Designing a minibinder against a Spirochaetota thiamine pyrophosphokinase

The binder covers a surface of this thiamine pyrophosphokinase where several strands meet the N-terminus, a short helix and nearby loops. Basic and acidic side chains lie there alongside exposed hydrophobic ones. The starting binder, 71 residues long, meets this surface mainly with two helices, the loop between them and its C-terminal tail. All structures and binding effects described here come from computation, with no experimental measurement.

Target sequence: MSHALIITGGGAPNALEDLHLEAYRFIIAADSGIEFAERHGLFADIWVGDFDSAKTRPERVGEVIRKDHDVKLESDTELALMIGRKRGMETYTLIGGGGYRMDHLLQTYSLFGRYGLPLAWHTKYESLYSVHRKRRFITSAGRTLSFLPAFSVGRSVVNASELVWPLTDYLLTAESISLSNRTASEVLEVSVEGDPIFLCFPVADTGS

Starting binder: RLSPDKARKFNDDLNEDLHRGDVTINEAIFMMMELRKAAGVDDPNDPDGPELNYIRDAEGEPVDLRARLRR

A model of the two together, with the target as the first chain:
Amino acid sequence: MSHALIITGGGAPNALEDLHLEAYRFIIAADSGIEFAERHGLFADIWVGDFDSAKTRPERVGEVIRKDHDVKLESDTELALMIGRKRGMETYTLIGGGGYRMDHLLQTYSLFGRYGLPLAWHTKYESLYSVHRKRRFITSAGRTLSFLPAFSVGRSVVNASELVWPLTDYLLTAESISLSNRTASEVLEVSVEGDPIFLCFPVADTGS
Amino acid sequence: RLSPDKARKFNDDLNEDLHRGDVTINEAIFMMMELRKAAGVDDPNDPDGPELNYIRDAEGEPVDLRARLRR
């Protein structure tokens, strides 16, 4: 098993059809992430959380790993990543992670240097996709996106031409983020030299 | 829905990226799943959707996408 879906509490996306949930075969739920899994008919192979809740349904999960040590060193997300790595996870998709709380988002972001970048990170408000060297996206023209460093001290040279404002050998750092670009085609190819990046696609909103 | 010609070009380009080492196999699998949905390959209401090639490894052999995701 090489790819995990990691579902953590808070800020889960509302629109599910683009998430391909039926494709995942190794699912780790952290804390209240089990509620998302149950709501969407997903079988969590591993659930990590506190057993202070009396209403857990064992038949809807495989293995339960209780935090039986009062050491407040890891978030539930970090613990899920640690377990996934120990179980042979090579890549992962992350769902949730605090929604609008900056401290939770920054804490989750801080994990990526140690545990690797997710292939996708889906929240209520956006989806982020990592690009290490090259990635192709299926989209629609006029879709808003931003280009972000995946690490706070990263340097990346980015090329992407299927944009309203094309990026040509664009130096991407924390001091030179490219916000609110727009796709110009149904397909977008992104090439990266140097450190990996995230592409951030806000959840589509018909009101904007 | 993505046109059949664009879907086939995307598939060919993805295999070239994989062959050159510009993407990993797991990255390619996820891009392919997005492509198949966008092209309507598994749509029971459109059985005449485009046929897409499988992703191919460095030896040119098809990669079984469902087996790679299952474990």

The first design carries F10Q and R20A. In the binder's first helix, Phe10 packs against the target's Arg136, Ile138 and Val187, while Arg20 sits near the like charge of the target's Lys134. With these mutations, the binder is expected to bind less tightly than the start. Gln10 keeps only the Val187 contact, and Ala20 makes no lasting contact. Losing the aromatic ring probably costs more than any relief of repulsion returns, though the two effects are not separated.

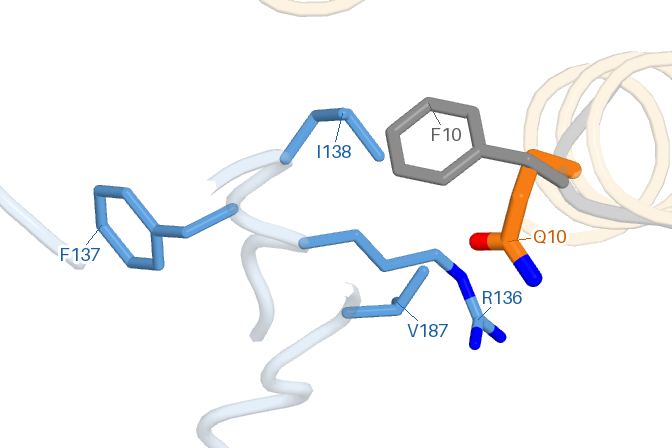
F10Q beside the target's Arg136, Phe137, Ile138 and Val187, with the old side chain gray, the new one orange and target residues blue. Only one of the repeated predictions is pictured each time, with dashes for its possible hydrogen bonds; only those that persist from model to model count as bonds in the text.

The next design, again built on the start, pairs F10H at the same hydrophobic patch with V23L, in the loop between the helices, where the binder's Val23 rests on the target's Lys134. It is predicted to underperform the start by a wide margin, and no reliable bound arrangement emerges. Histidine may be too polar for the patch, or leucine may crowd the loop.

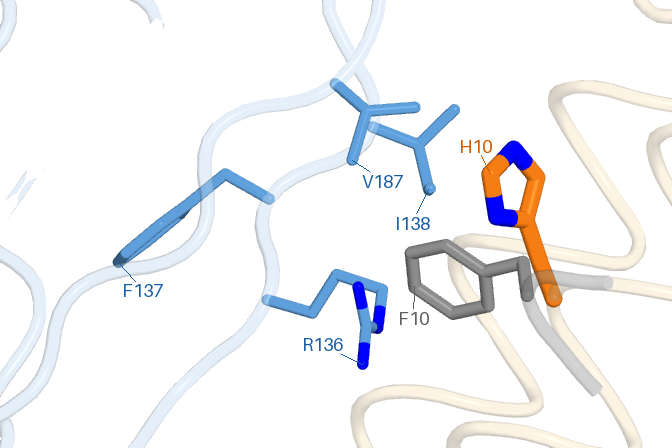
F10H with the target's Arg136, Phe137, Ile138 and Val187.

D17E and N26H follow. The binder's Asp17 forms salt bridges with the target's Lys134 and Arg136, and Asn26, in its second helix, hydrogen-bonds to the target's Thr91. Judged against the start, the pair confers greatly diminished predicted binding, leaving the binder's position uncertain. Both mutations enlarge a polar side chain, so either could upset a closely fitted contact.

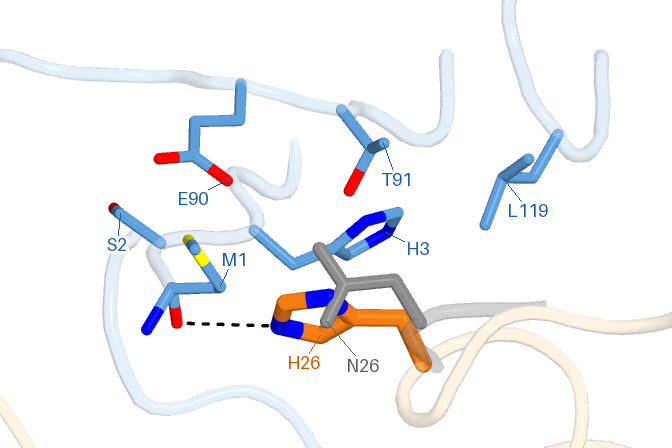
N26H among the target's Met1, Ser2, His3, Glu90, Thr91 and Leu119.

M31W changes a single residue in the binder's second helix, a methionine lying against the target's Arg135 and Arg136. With M31W, the binder is expected to bind far less tightly, and it cannot be placed with confidence. Methionine can bend to follow the hydrocarbon stems of arginines, whereas a broad, rigid indole probably does not fit.

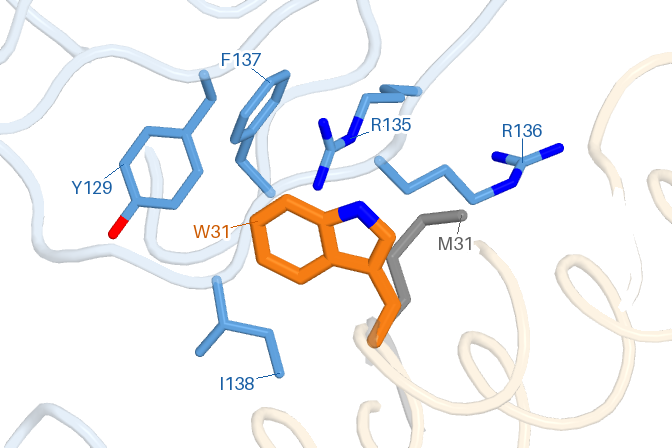
M31W near the target's Tyr129, Arg135, Arg136, Phe137 and Ile138.

F10Y adds a hydroxyl to the binder ring that contacts the target's Arg136, Ile138 and Val187. This design is predicted to underperform the start, which remains the best design so far. Tyr10 touches only Val187, and the binder's Asp13 loses its salt bridge to Arg136. Since glutamine, histidine and tyrosine all bring polar groups, the likely lesson is that this patch prefers a wholly nonpolar side chain.

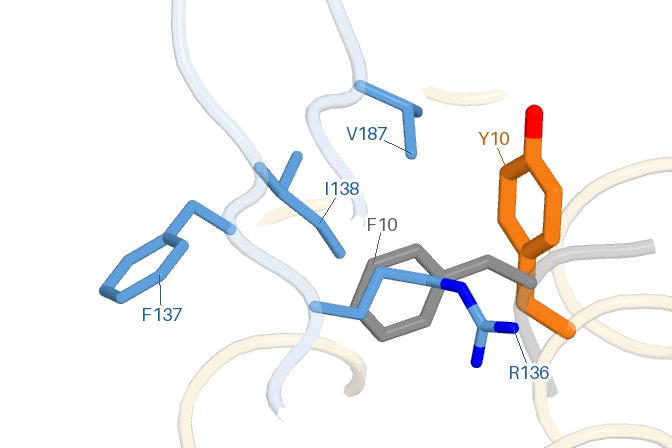
F10Y against the target's Arg136, Phe137, Ile138 and Val187.

Another design combines E27V and R70D. The binder's Glu27 only grazes the target's Leu119 and His132, while Arg70, in the tail, lies against the target's Arg25 despite their shared charge. Relative to the start, these mutations confer much weaker predicted binding, with no dependable model of the complex. The charge reversal looks helpful on paper, but aspartate gives up arginine's long packing surface. Valine, a poor helix former, could also be responsible.

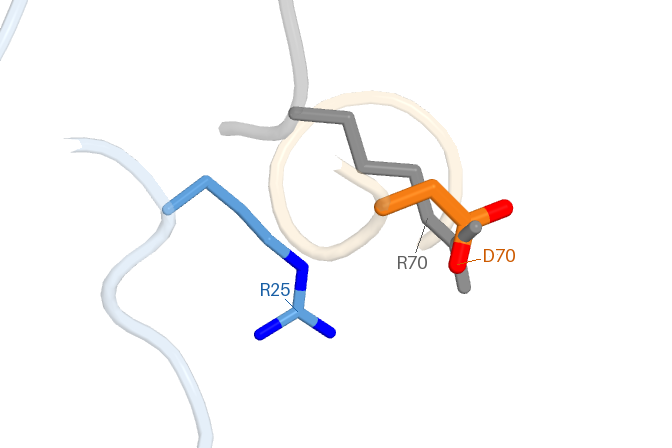
R70D near the target's Arg25, with the variant overlaid on the earlier design's pose.

D22N and A38K come next. The binder's Asp22 forms salt bridges with the target's Arg133 and Lys134, and its Ala38 sits against the target's Ile138. With both mutations, the binder is expected to bind far less tightly than the start, and no convincing placement is found. Removing an acid and adding a base plausibly works against this positive stretch of the target, and lysine may also be too large for alanine's space.

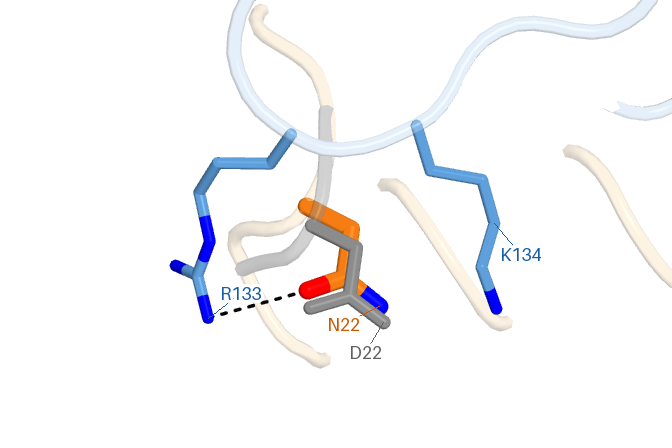
D22N beside the target's Arg133 and Lys134.

The following design carries I55L and R68Y. Ile55 lies in a binder strand with no steady target contact, and Arg68, in the tail, just brushes the target's Ser2. The design is predicted to outperform the start and becomes the best design so far, so both mutations are kept. Leu55 still makes no regular contact, while Tyr68 packs on the target's His3. That aromatic contact is a plausible source of the gain, although Leu55 could help through the binder's own fold.

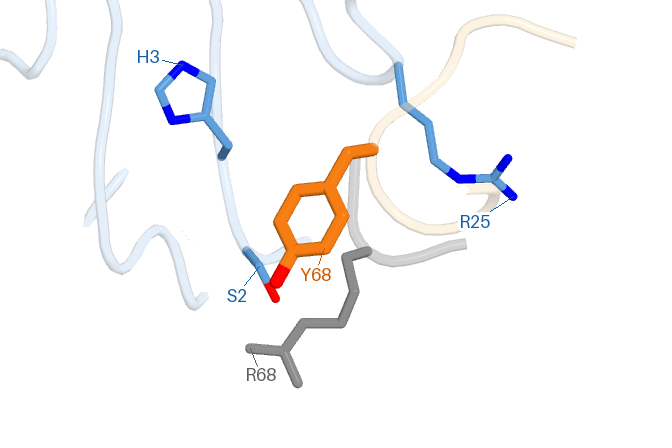
R68Y near the target's Ser2, His3 and Arg25, with the old binder overlaid on the new pose.

K37A and E61N are added to that design. The binder's Lys37 hydrogen-bonds to the backbone of the target's Glu17, forms a salt bridge with Asp18 and packs on His20; the binder's Glu61 has no lasting contact. Judged against the best design so far, the pair confers improved predicted binding, and both are carried forward. Ala37 retains only the His20 contact, and Asn61 stays out of the interface. The contacts do not explain the gain. Alanine may steady the helix, and an exposed salt bridge is often worth little.

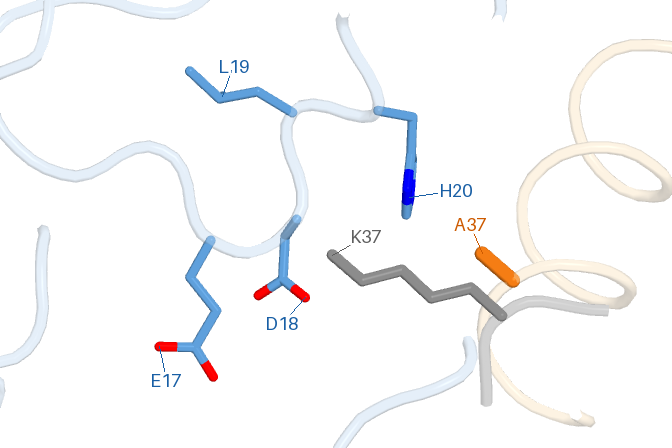
K37A alongside the target's Glu17, Asp18, Leu19 and His20.

N11R alters a residue in the binder's first helix that has no steady contact with the target. With N11R, the binder is expected to bind more tightly, making this the best design so far. Arg11 makes no regular contact either, but the binder's Asn26, Ile29 and Tyr68 now pack on the target's Met1, while its Leu2 leaves the target's Ile138. The benefit is presumably indirect, perhaps because arginine suits a helix better than asparagine does.

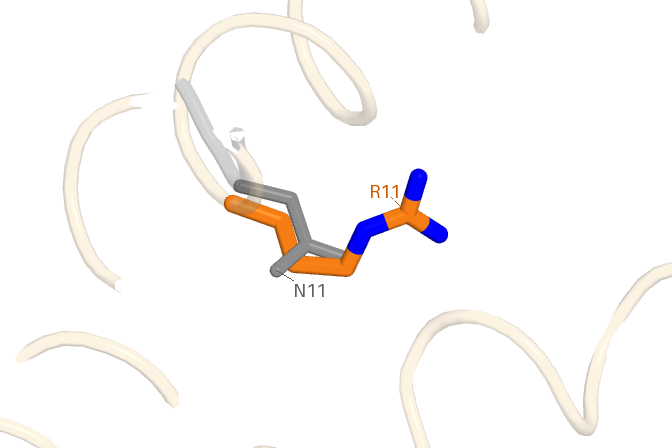
N11R, with no target residue close enough to be drawn.

I29A and Y68R then change binder residues that both rest on the target's Met1. This design is predicted to underperform the best design so far, and neither mutation is kept. Ala29 loses contact, and Arg68 forms a salt bridge with the target's Glu90. The binder's Phe30 and Met33 also lose their packing on the target's Arg135 and Tyr24, respectively. The new charge pair apparently cannot make up for looser packing along the second helix.

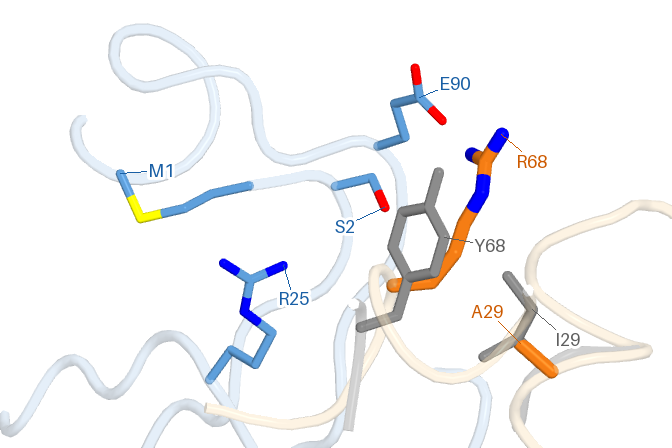
Y68R and I29A near the target's Met1, Ser2, Arg25 and Glu90.

R1M replaces the binder's first residue, which has no consistent target contact. Against the best design so far, it confers essentially no change in predicted binding and is not adopted. Met1 of the binder also stays clear of the target. The packing on the target's own Met1 disappears without evident cost, which suggests that those contacts are dispensable and cannot fully explain the preceding two results.

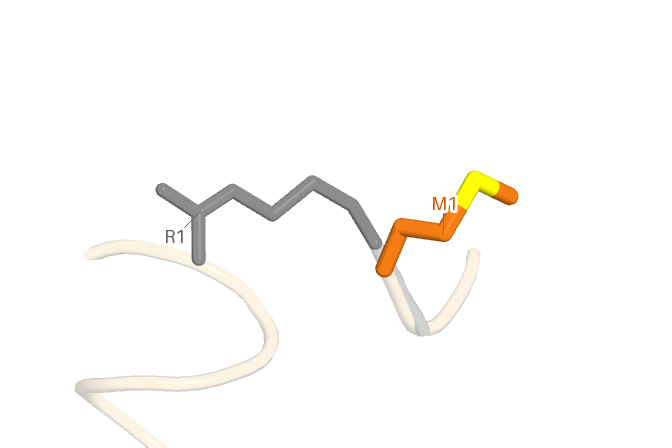
R1M, with no target residue within drawing range.

V23E and R70A are tried together. The binder's Val23 touches the target's Lys134. In the best design so far, Arg70 packs along the target's Ala23, Tyr24 and Arg25 and hydrogen-bonds to their backbone. With these mutations, the binder is expected to bind much less tightly. Glu23 still packs on Lys134 but gains no salt bridge, Ala70 scarcely reaches Arg25, and the binder's Arg66 loses its backbone hydrogen bond to that residue. Together with R70D, this points to Arg70 as an anchor for the tail, though it is never mutated alone.

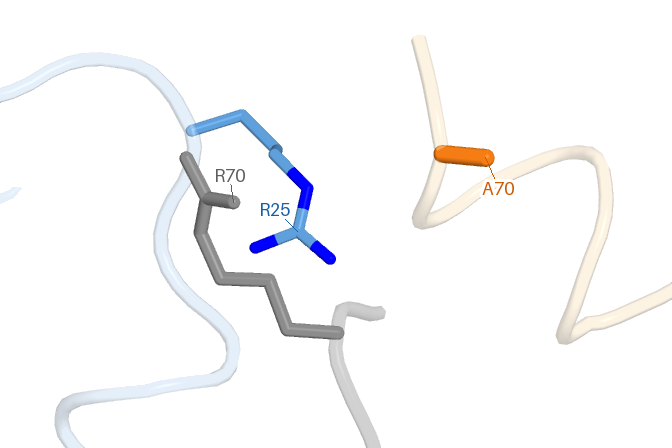
R70A beside the target's Arg25, with the old binder overlaid on the new pose.

K6D and D22E both act on salt bridges. The binder's Lys6 pairs with the target's Glu186, and its Asp22 pairs with the target's Arg133 and Lys134, also bonding to Lys134 backbone to backbone. The design is predicted to roughly match the best design so far, which stays in place. Asp6 makes no steady contact. The binder's Glu22 keeps the Lys134 salt bridge, and its Gly21 gains a backbone hydrogen bond to Arg133. The Lys6 bridge therefore seems expendable and the longer acid tolerable, unless their effects cancel.

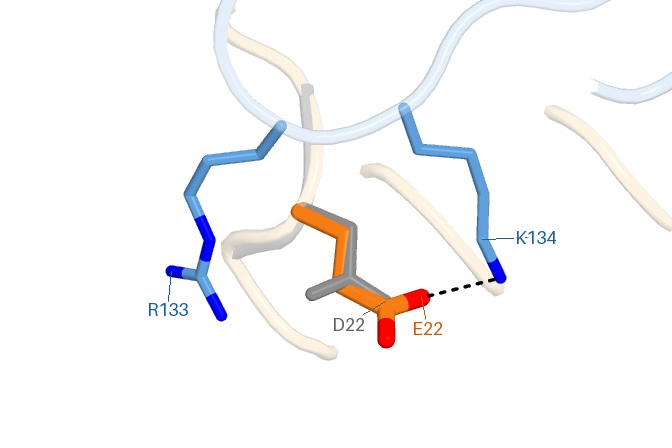
D22E next to the target's Arg133 and Lys134.

D22E is also combined with L35K, changing the binder's aspartate at the target's Arg133 and Lys134 along with a second-helix leucine that packs on the target's Ile138. Judged against the best design so far, this pair confers greatly diminished predicted binding. The binder's Glu22 behaves as before, and Lys35 still touches Ile138. Because D22E appears tolerated in the previous design, L35K is the likelier cause, probably by placing a charge against a hydrophobic patch.

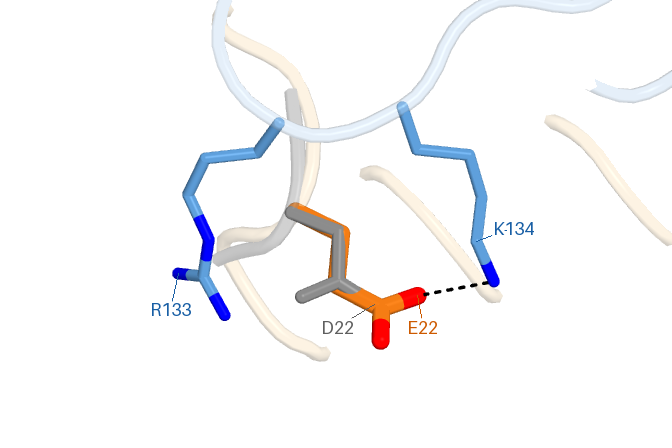
D22E with the target's Arg133 and Lys134.

The best design overall carries N11R, K37A, I55L, E61N and R68Y. It is predicted to bind far better than the start, with a confidently modelled interface.

Final binder: RLSPDKARKFRDDLNEDLHRGDVTINEAIFMMMELRAAAGVDDPNDPDGPELNYLRDAEGNPVDLRAYLRR

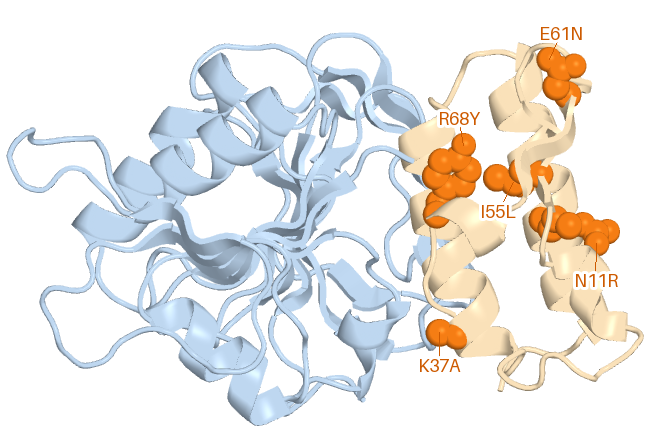
The final complex, with the target pale blue, the binder pale orange and side chains that differ from the start as orange spheres.

The predictions favor nonpolar packing around the target's Ile138 and Val187. That means phenylalanine at binder position 10, leucine at 35 and alanine at 38, with a flexible methionine at 31 against the target's Arg135 and Arg136. The binder's Phe30, never mutated, extends this packing toward the target's His3, Tyr24 and Leu119. The basic stretch formed by the target's Arg133, Lys134 and Arg136 is met by binder acids at 13, 17 and 22, and only at 22 does glutamate appear to be an acceptable substitute.

In the binder's tail, the predictions favor arginine at 70 and, less certainly, tyrosine at 68. Arginine at 11 helps without a direct contact, while the salt bridges from binder positions 6 and 37 seem unnecessary. The changes to avoid are polar groups at 10, tryptophan at 31 and, on the evidence of paired mutations, lysine beside the target's Ile138 or a short side chain at 70.